Side-chain changes in a minibinder against a bacterial beta flower protein

Our target was a bacterial 4-fold beta flower domain-containing protein, possibly one domain of a larger chain. The binding site combined a patch of beta strands with a long, proline-rich loop.

Here is the target's sequence: MTNFIWLFDRYGTPVLQLYNDGRFVDRHGRFVGVLSENNTVFNYNGKHKGWYEKGVLRDLKGFTTAFAKGASDSPSPIFPIPQIPPVPAIPAIPPVPAIHQIPNLKPIKQFSWSDIPASRLFDE

And here is the 94-residue minibinder we started from: NSARRDRRALRRLRREIRKAIRAIDRDNNRLSNRKLRRLLRRLKRILKKAKVSRRMDKRFNAYSDTISVFMWLMPKFTIKEGKLFLKRLLKAAQ

Backbone model:
């Protein structure tokens, strides 16, 4: 039984893992963020970075950065066929989280891909 | 008025966070994960039941949400890291 799912970018490349406990982990095992209440997504500096709903990860403007197999949320871009993901790295131990900011207002969901690459969504 | 309610709620929250930190210090950082989880759940209840302004409620929800994240990850943290987390929460509650 796997404890995570892969998320794929606009090219179908596996870029992130989302664990059952809400951890976002990059392909190198680094702990980059968390899924929190009301589908909000934060980095470890406590900054609100987007939303994750029904398999679709979106930035603060409502544009899609990554998707899971079987994503059903819309509006969304057309998802590519996902590549076969690698053997996952062992996740690092997460840092103690910073206190979350009050989340931004939820934007209208967009049909387009984000200009922010999935690998940089959790950056400051 | 709402400002008075908010100040009272923050003072109560700070008092309870300080109690939790003292419990860890009293046991020389040997407090069990079960007891730490119980202290964190109590803090979440205080945050959820507080009679506060709408803006303070959003702030308290962010605190409660962060506590939930910490609790989900607790098996990976030491008790000293639990104290660090509580100190961060105390600073945020100033």

The binder's third helix lay across both the strands and the loop, while its fourth helix met the loop around the target's Val96 and Ile99. In each round, a script made one change to the best design so far, which I'll call the reference. Every structure and every shift in binding was computed, and none was checked by experiment.

We began with Thr66Asn, in the third helix. The threonine rested against the target's Ile99 and His100 and hydrogen-bonded to the His100 backbone. The change was predicted to render the binder far less potent at binding. No reliable bound arrangement emerged, so I can only suggest that asparagine's longer amide fitted poorly so near the loop.

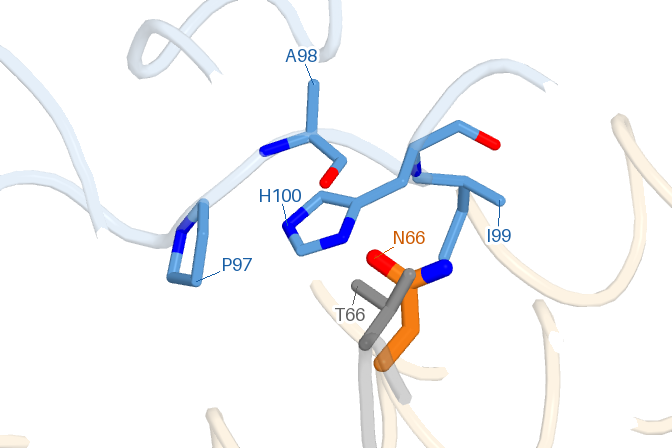
Thr66Asn, with the old side chain in gray, the new one in orange, and the target's Pro97, Ala98, Ile99 and His100 in blue. The close-ups each come from a single predicted structure, whose polar contacts are dashed; the text goes by what most predictions agree on, which may be fewer bonds.

Next came Leu89Met, in the fourth helix, where leucine touched the target's Ile99. In this variant, the modelled bond with the target was about as strong as in the reference. Methionine also reached Ile99, so one greasy side chain apparently stood in for another. Leucine stayed.

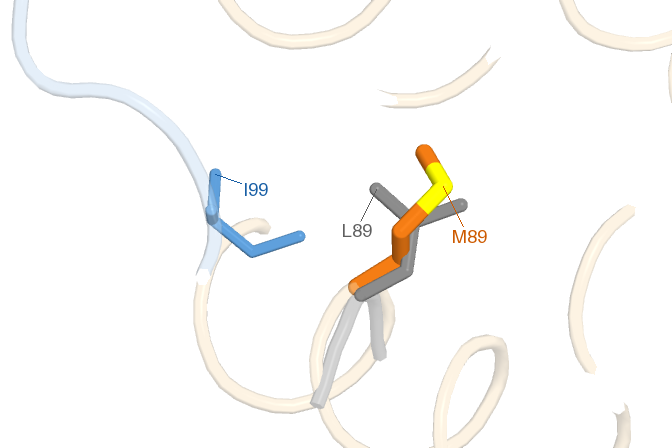
Leu89Met beside the target's Ile99.

A turn earlier in that helix, Phe85Ser replaced a ring that lay against the target's Val96 and Ile99. The model indicated severely impaired binding. Serine only grazed Val96, and elsewhere the binder's Thr66 and Phe70 lost their packing against the target's His100 and Pro97, respectively. The phenyl ring probably filled a hydrophobic space and helped seat the neighboring helix too.

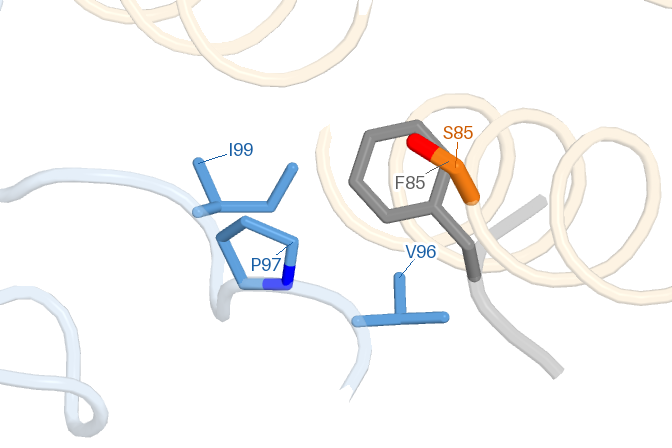
Phe85Ser with the target's Val96, Pro97 and Ile99.

Phe85Asn exchanged that same ring, the partner of the target's Val96 and Ile99, for an amide. The computed verdict was greatly reduced binding. This variant could not be placed on the target with confidence. As with serine, a smaller, polar group was presumably a poor match for those hydrocarbon side chains.

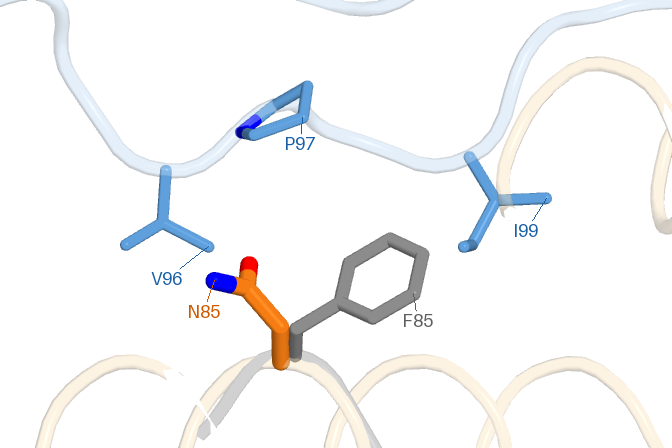
Phe85Asn laid onto the earlier design's pose, with the target's Val96, Pro97 and Ile99.

With Leu89Phe, we returned to the leucine touching the target's Ile99. This left the binder neither more nor less potent in predicted binding. Phenylalanine kept the contact, although the binder's Arg88 no longer leaned on Ile99. Position 89 seemed to accept hydrophobic side chains of several shapes, and the reference stood.

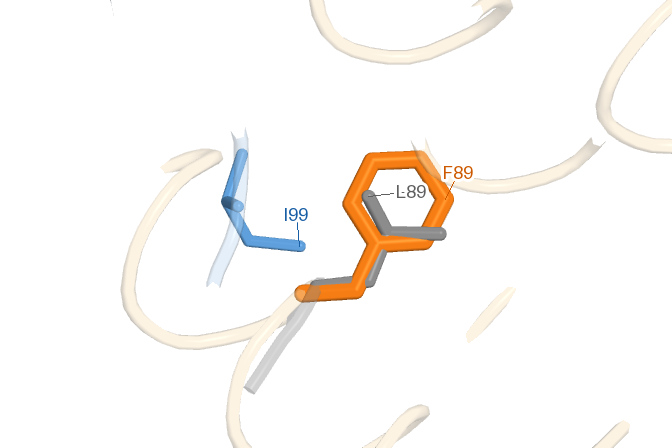
Leu89Phe beside the target's Ile99.

Round six was Glu81Phe, at a fourth-helix glutamate that sat against the target's Val96. Here the bond with the target was predicted to be much weaker than in the reference. There was no trustworthy pose, and so no contacts to explain why. A hydrophobic neighbor was evidently no guarantee that an aromatic ring would suit.

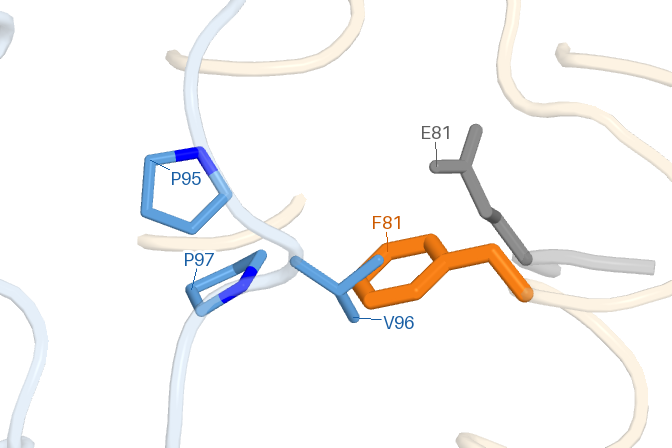
Glu81Phe superimposed on the earlier design's pose, with the target's Pro95, Val96 and Pro97.

Thr66Ser removed a methyl group from the threonine that touched the target's Ile99 and His100 and bonded to the latter's backbone. The model reported improved binding. Serine kept the Ile99 contact and the hydrogen bond, while giving up the packing against His100. Taken with the asparagine result, this suggested a tight spot best served by a small hydroxyl side chain. The Ser66 design became the reference.

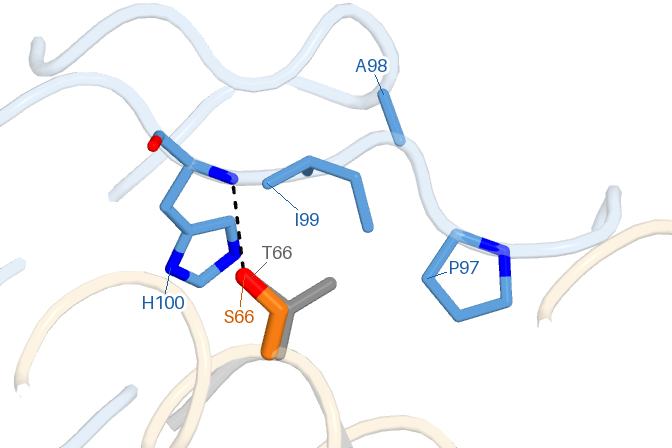
Thr66Ser with the target's loop from Pro97 to His100.

Next door, we had Asp65Arg. The aspartate hydrogen-bonded to the target's Ser36 and His100 and to the backbone of Glu37, while lying against that glutamate, close to its like charge. The predicted verdict was sharply reduced binding. Arginine still touched Glu37, but formed no salt bridge and none of those hydrogen bonds, while the binder's Val69 picked up the target's His100. A bulky charged group had probably given up the polar contacts with too little in return.

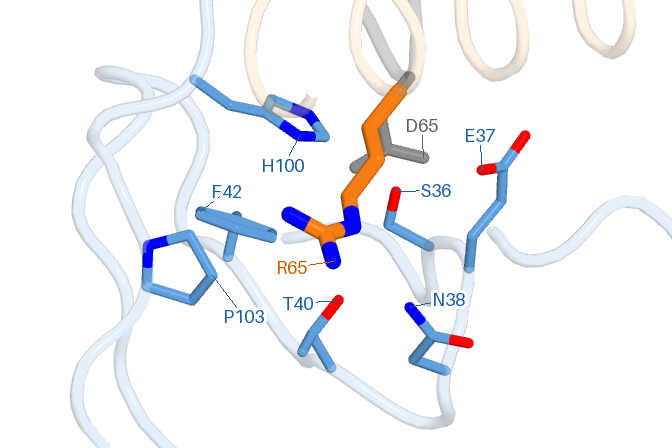
Asp65Arg among target residues including Ser36, Glu37, Thr40, Phe42 and His100.

Phe85Trp enlarged the ring resting on the target's Val96 and Ile99. By the calculation, it made the binder much less potent at binding. Yet tryptophan kept both contacts, reached the target's Pro97 and hydrogen-bonded to its backbone. Elsewhere, the binder's Trp72 gained contact with the target's Asp21, while the binder's Leu84 lost Val96. The larger ring may have disturbed the surrounding fit, despite its added contacts.

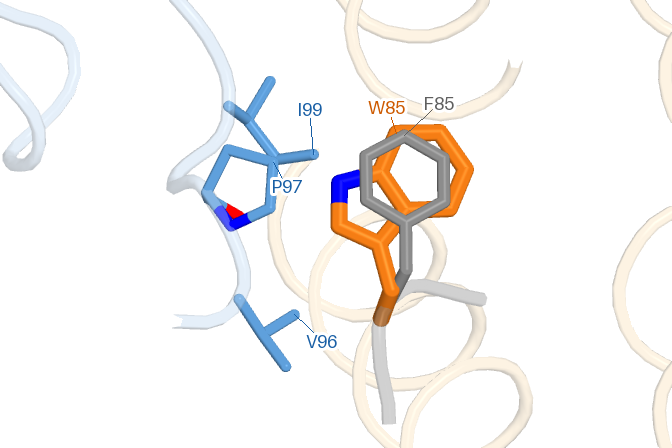
Phe85Trp with the target's Val96, Pro97 and Ile99.

Then came Lys58Met, in the third helix, where lysine lay against the target's Ile102. The computed bond with the target was about as strong as in the reference. Methionine maintained the contact, which suggested that lysine's flexible hydrocarbon stem mattered more than its charge. Lysine was retained.

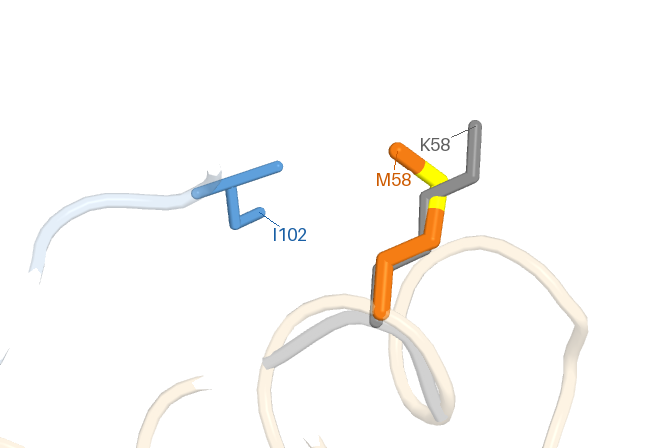
Lys58Met beside the target's Ile102.

Lys44His took us to the second helix, and a lysine that only brushed the target's Glu37. The model showed essentially unaltered binding. Histidine's contact was just as faint. The binder's Ala62 and Phe70 gained contacts with the target's Ile102 and Val96, respectively, while the binder's Arg88 lost its packing on Val96. These shifts apparently amounted to little, and the change was not kept.

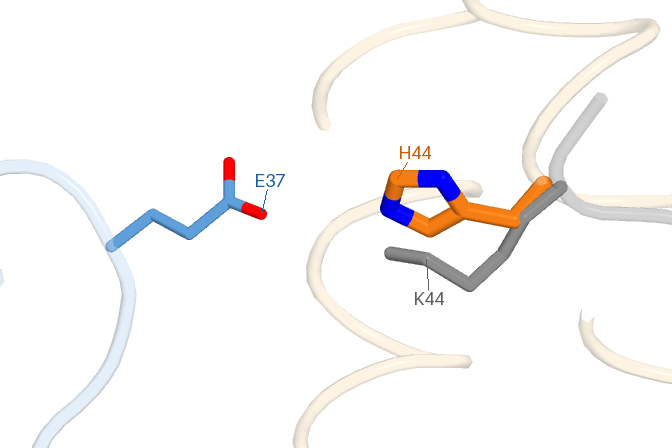
Lys44His with the target's Glu37.

Asp65Met replaced the aspartate that hydrogen-bonded to the target's Ser36, His100 and Glu37 backbone, near Glu37's negative charge. The verdict from the prediction was improved binding. Methionine lost those bonds but nestled against the target's Glu37, Thr40, Phe42 and His100. The binder's Val69 and Trp72 also gained contact with Ser36, and Trp72 with Glu37. Arginine had removed the like charge too, so the likelier advantage was a neutral, flexible chain that could settle onto the strands. Met65 joined Ser66 in the new reference.

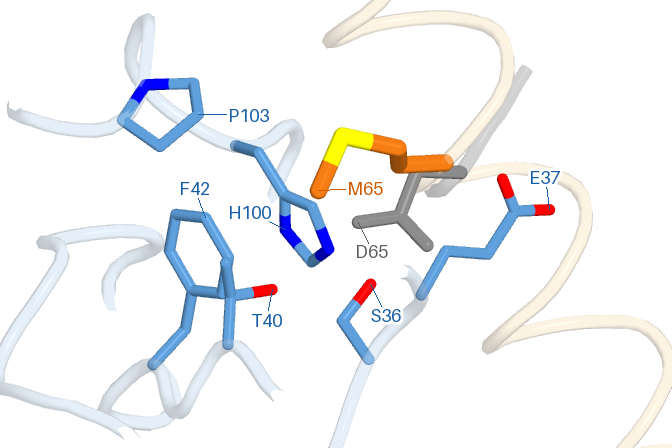
Asp65Met among the target's Ser36, Glu37, Thr40, Phe42, His100 and Pro103.

Lys58Ile revisited the lysine lying along the target's Ile102. It was predicted to leave the binder far less potent at binding. No dependable complex was obtained. Since methionine had been tolerated in an earlier reference, I would suspect isoleucine's shorter, branched shape before the loss of charge.

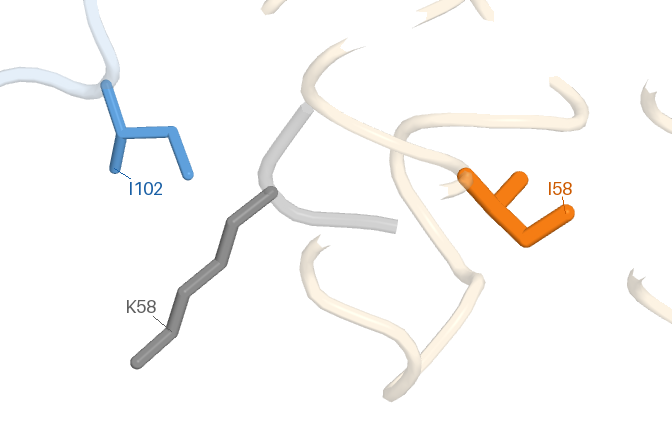
Lys58Ile laid onto the earlier design's pose, beside the target's Ile102.

Arg55Glu reversed the charge of a third-helix residue that scarcely reached the target's Ile102. In this variant, the expected bond with the target was about as strong as in the reference. Glutamate made no lasting contact, so the position was probably too peripheral for its charge to matter much. Arginine stayed.

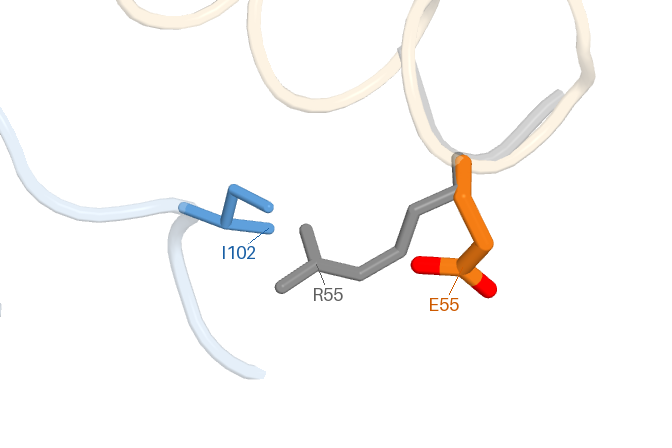
Arg55Glu with the target's Ile102.

Ala62Leu added bulk where a third-helix alanine met the target's His100. The model pointed to heavily impaired binding. Leucine touched the target's His100, Ile102 and Pro103, but the binder's Lys58, Met65 and Trp72 lost contact with the target's Ile102, Thr40 and Glu37, respectively. It may have acted as a wedge, prying its neighbors away.

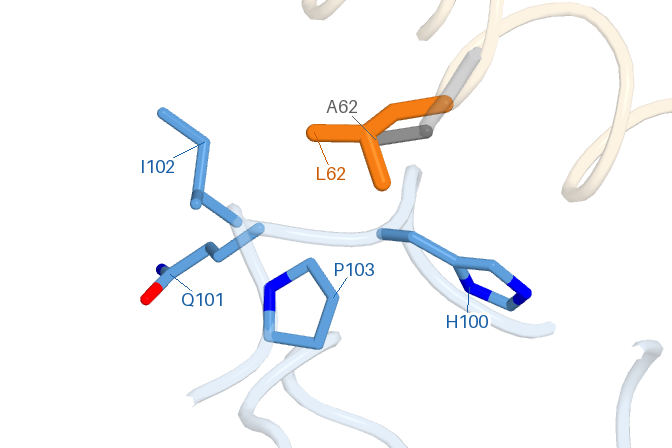
Ala62Leu with the target's His100, Gln101, Ile102 and Pro103.

Ala62Gly removed the methyl group with which that alanine met the target's His100. The computed verdict was greatly reduced binding. Glycine hardly touched His100, and its flexibility may also have destabilized the helix. Between leucine's bulk and glycine's gap, alanine seemed to match the available space.

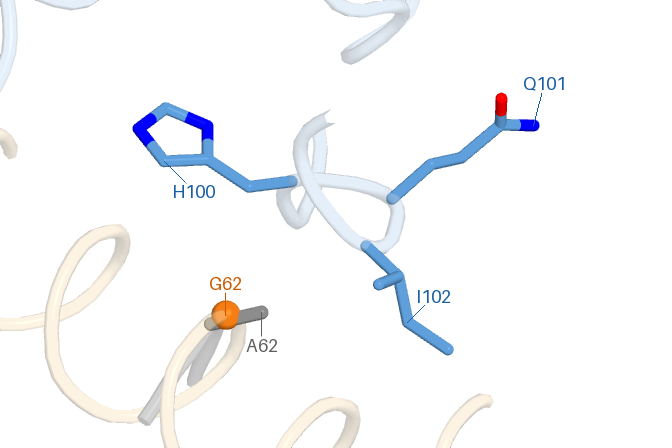
Ala62Gly with the target's His100, Gln101 and Ile102.

So the best design of the series carried Thr66Ser and Asp65Met. Its predicted binding was far better than that of the starting design, and its interface was modelled with confidence.

Here is its sequence: NSARRDRRALRRLRREIRKAIRAIDRDNNRLSNRKLRRLLRRLKRILKKAKVSRRMDKRFNAYSMSISVFMWLMPKFTIKEGKLFLKRLLKAAQ

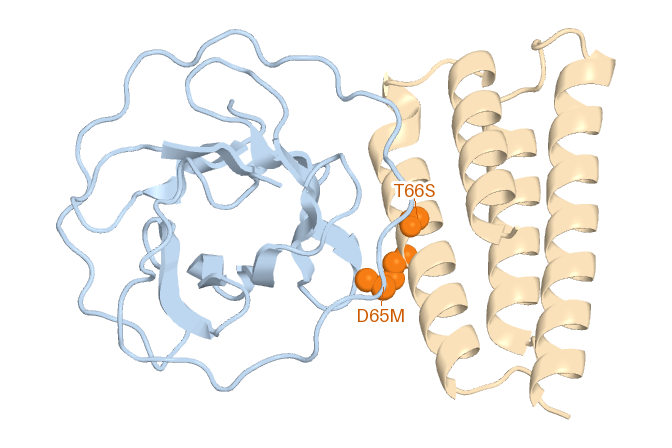
The whole final complex, with the target in pale blue, the binder in pale orange, and the side chains from Asp65Met and Thr66Ser as orange spheres.

What, then, did this target want from a binder? Along the target's loop from Pro94 to Ile99, the predictions favored a closely fitted, largely hydrophobic surface. At binder position 85, phenylalanine did much better than small polar residues or tryptophan, whereas 89 accepted leucine, methionine or phenylalanine. The binder's Tyr63, Val69, Phe70, Leu73, Phe77 and Arg88 also lined this stretch, though none was varied.

Toward the target's His100, Ile102 and strands, the predictions favored alanine at binder position 62, a flexible nonpolar chain at 65, a small hydroxyl at 66 to bond with the loop's backbone, and a long, unbranched chain at 58. Binder positions 55 and 44 tolerated the changes tried, although Lys44 formed a salt bridge with the target's Glu37 in the final model. The things to avoid, by these predictions, were isoleucine at 58, either extra bulk or glycine at 62, arginine at 65, asparagine at 66 and phenylalanine at 81. Above all, they favored side chains that fitted their own space while leaving their neighbors' contacts in place.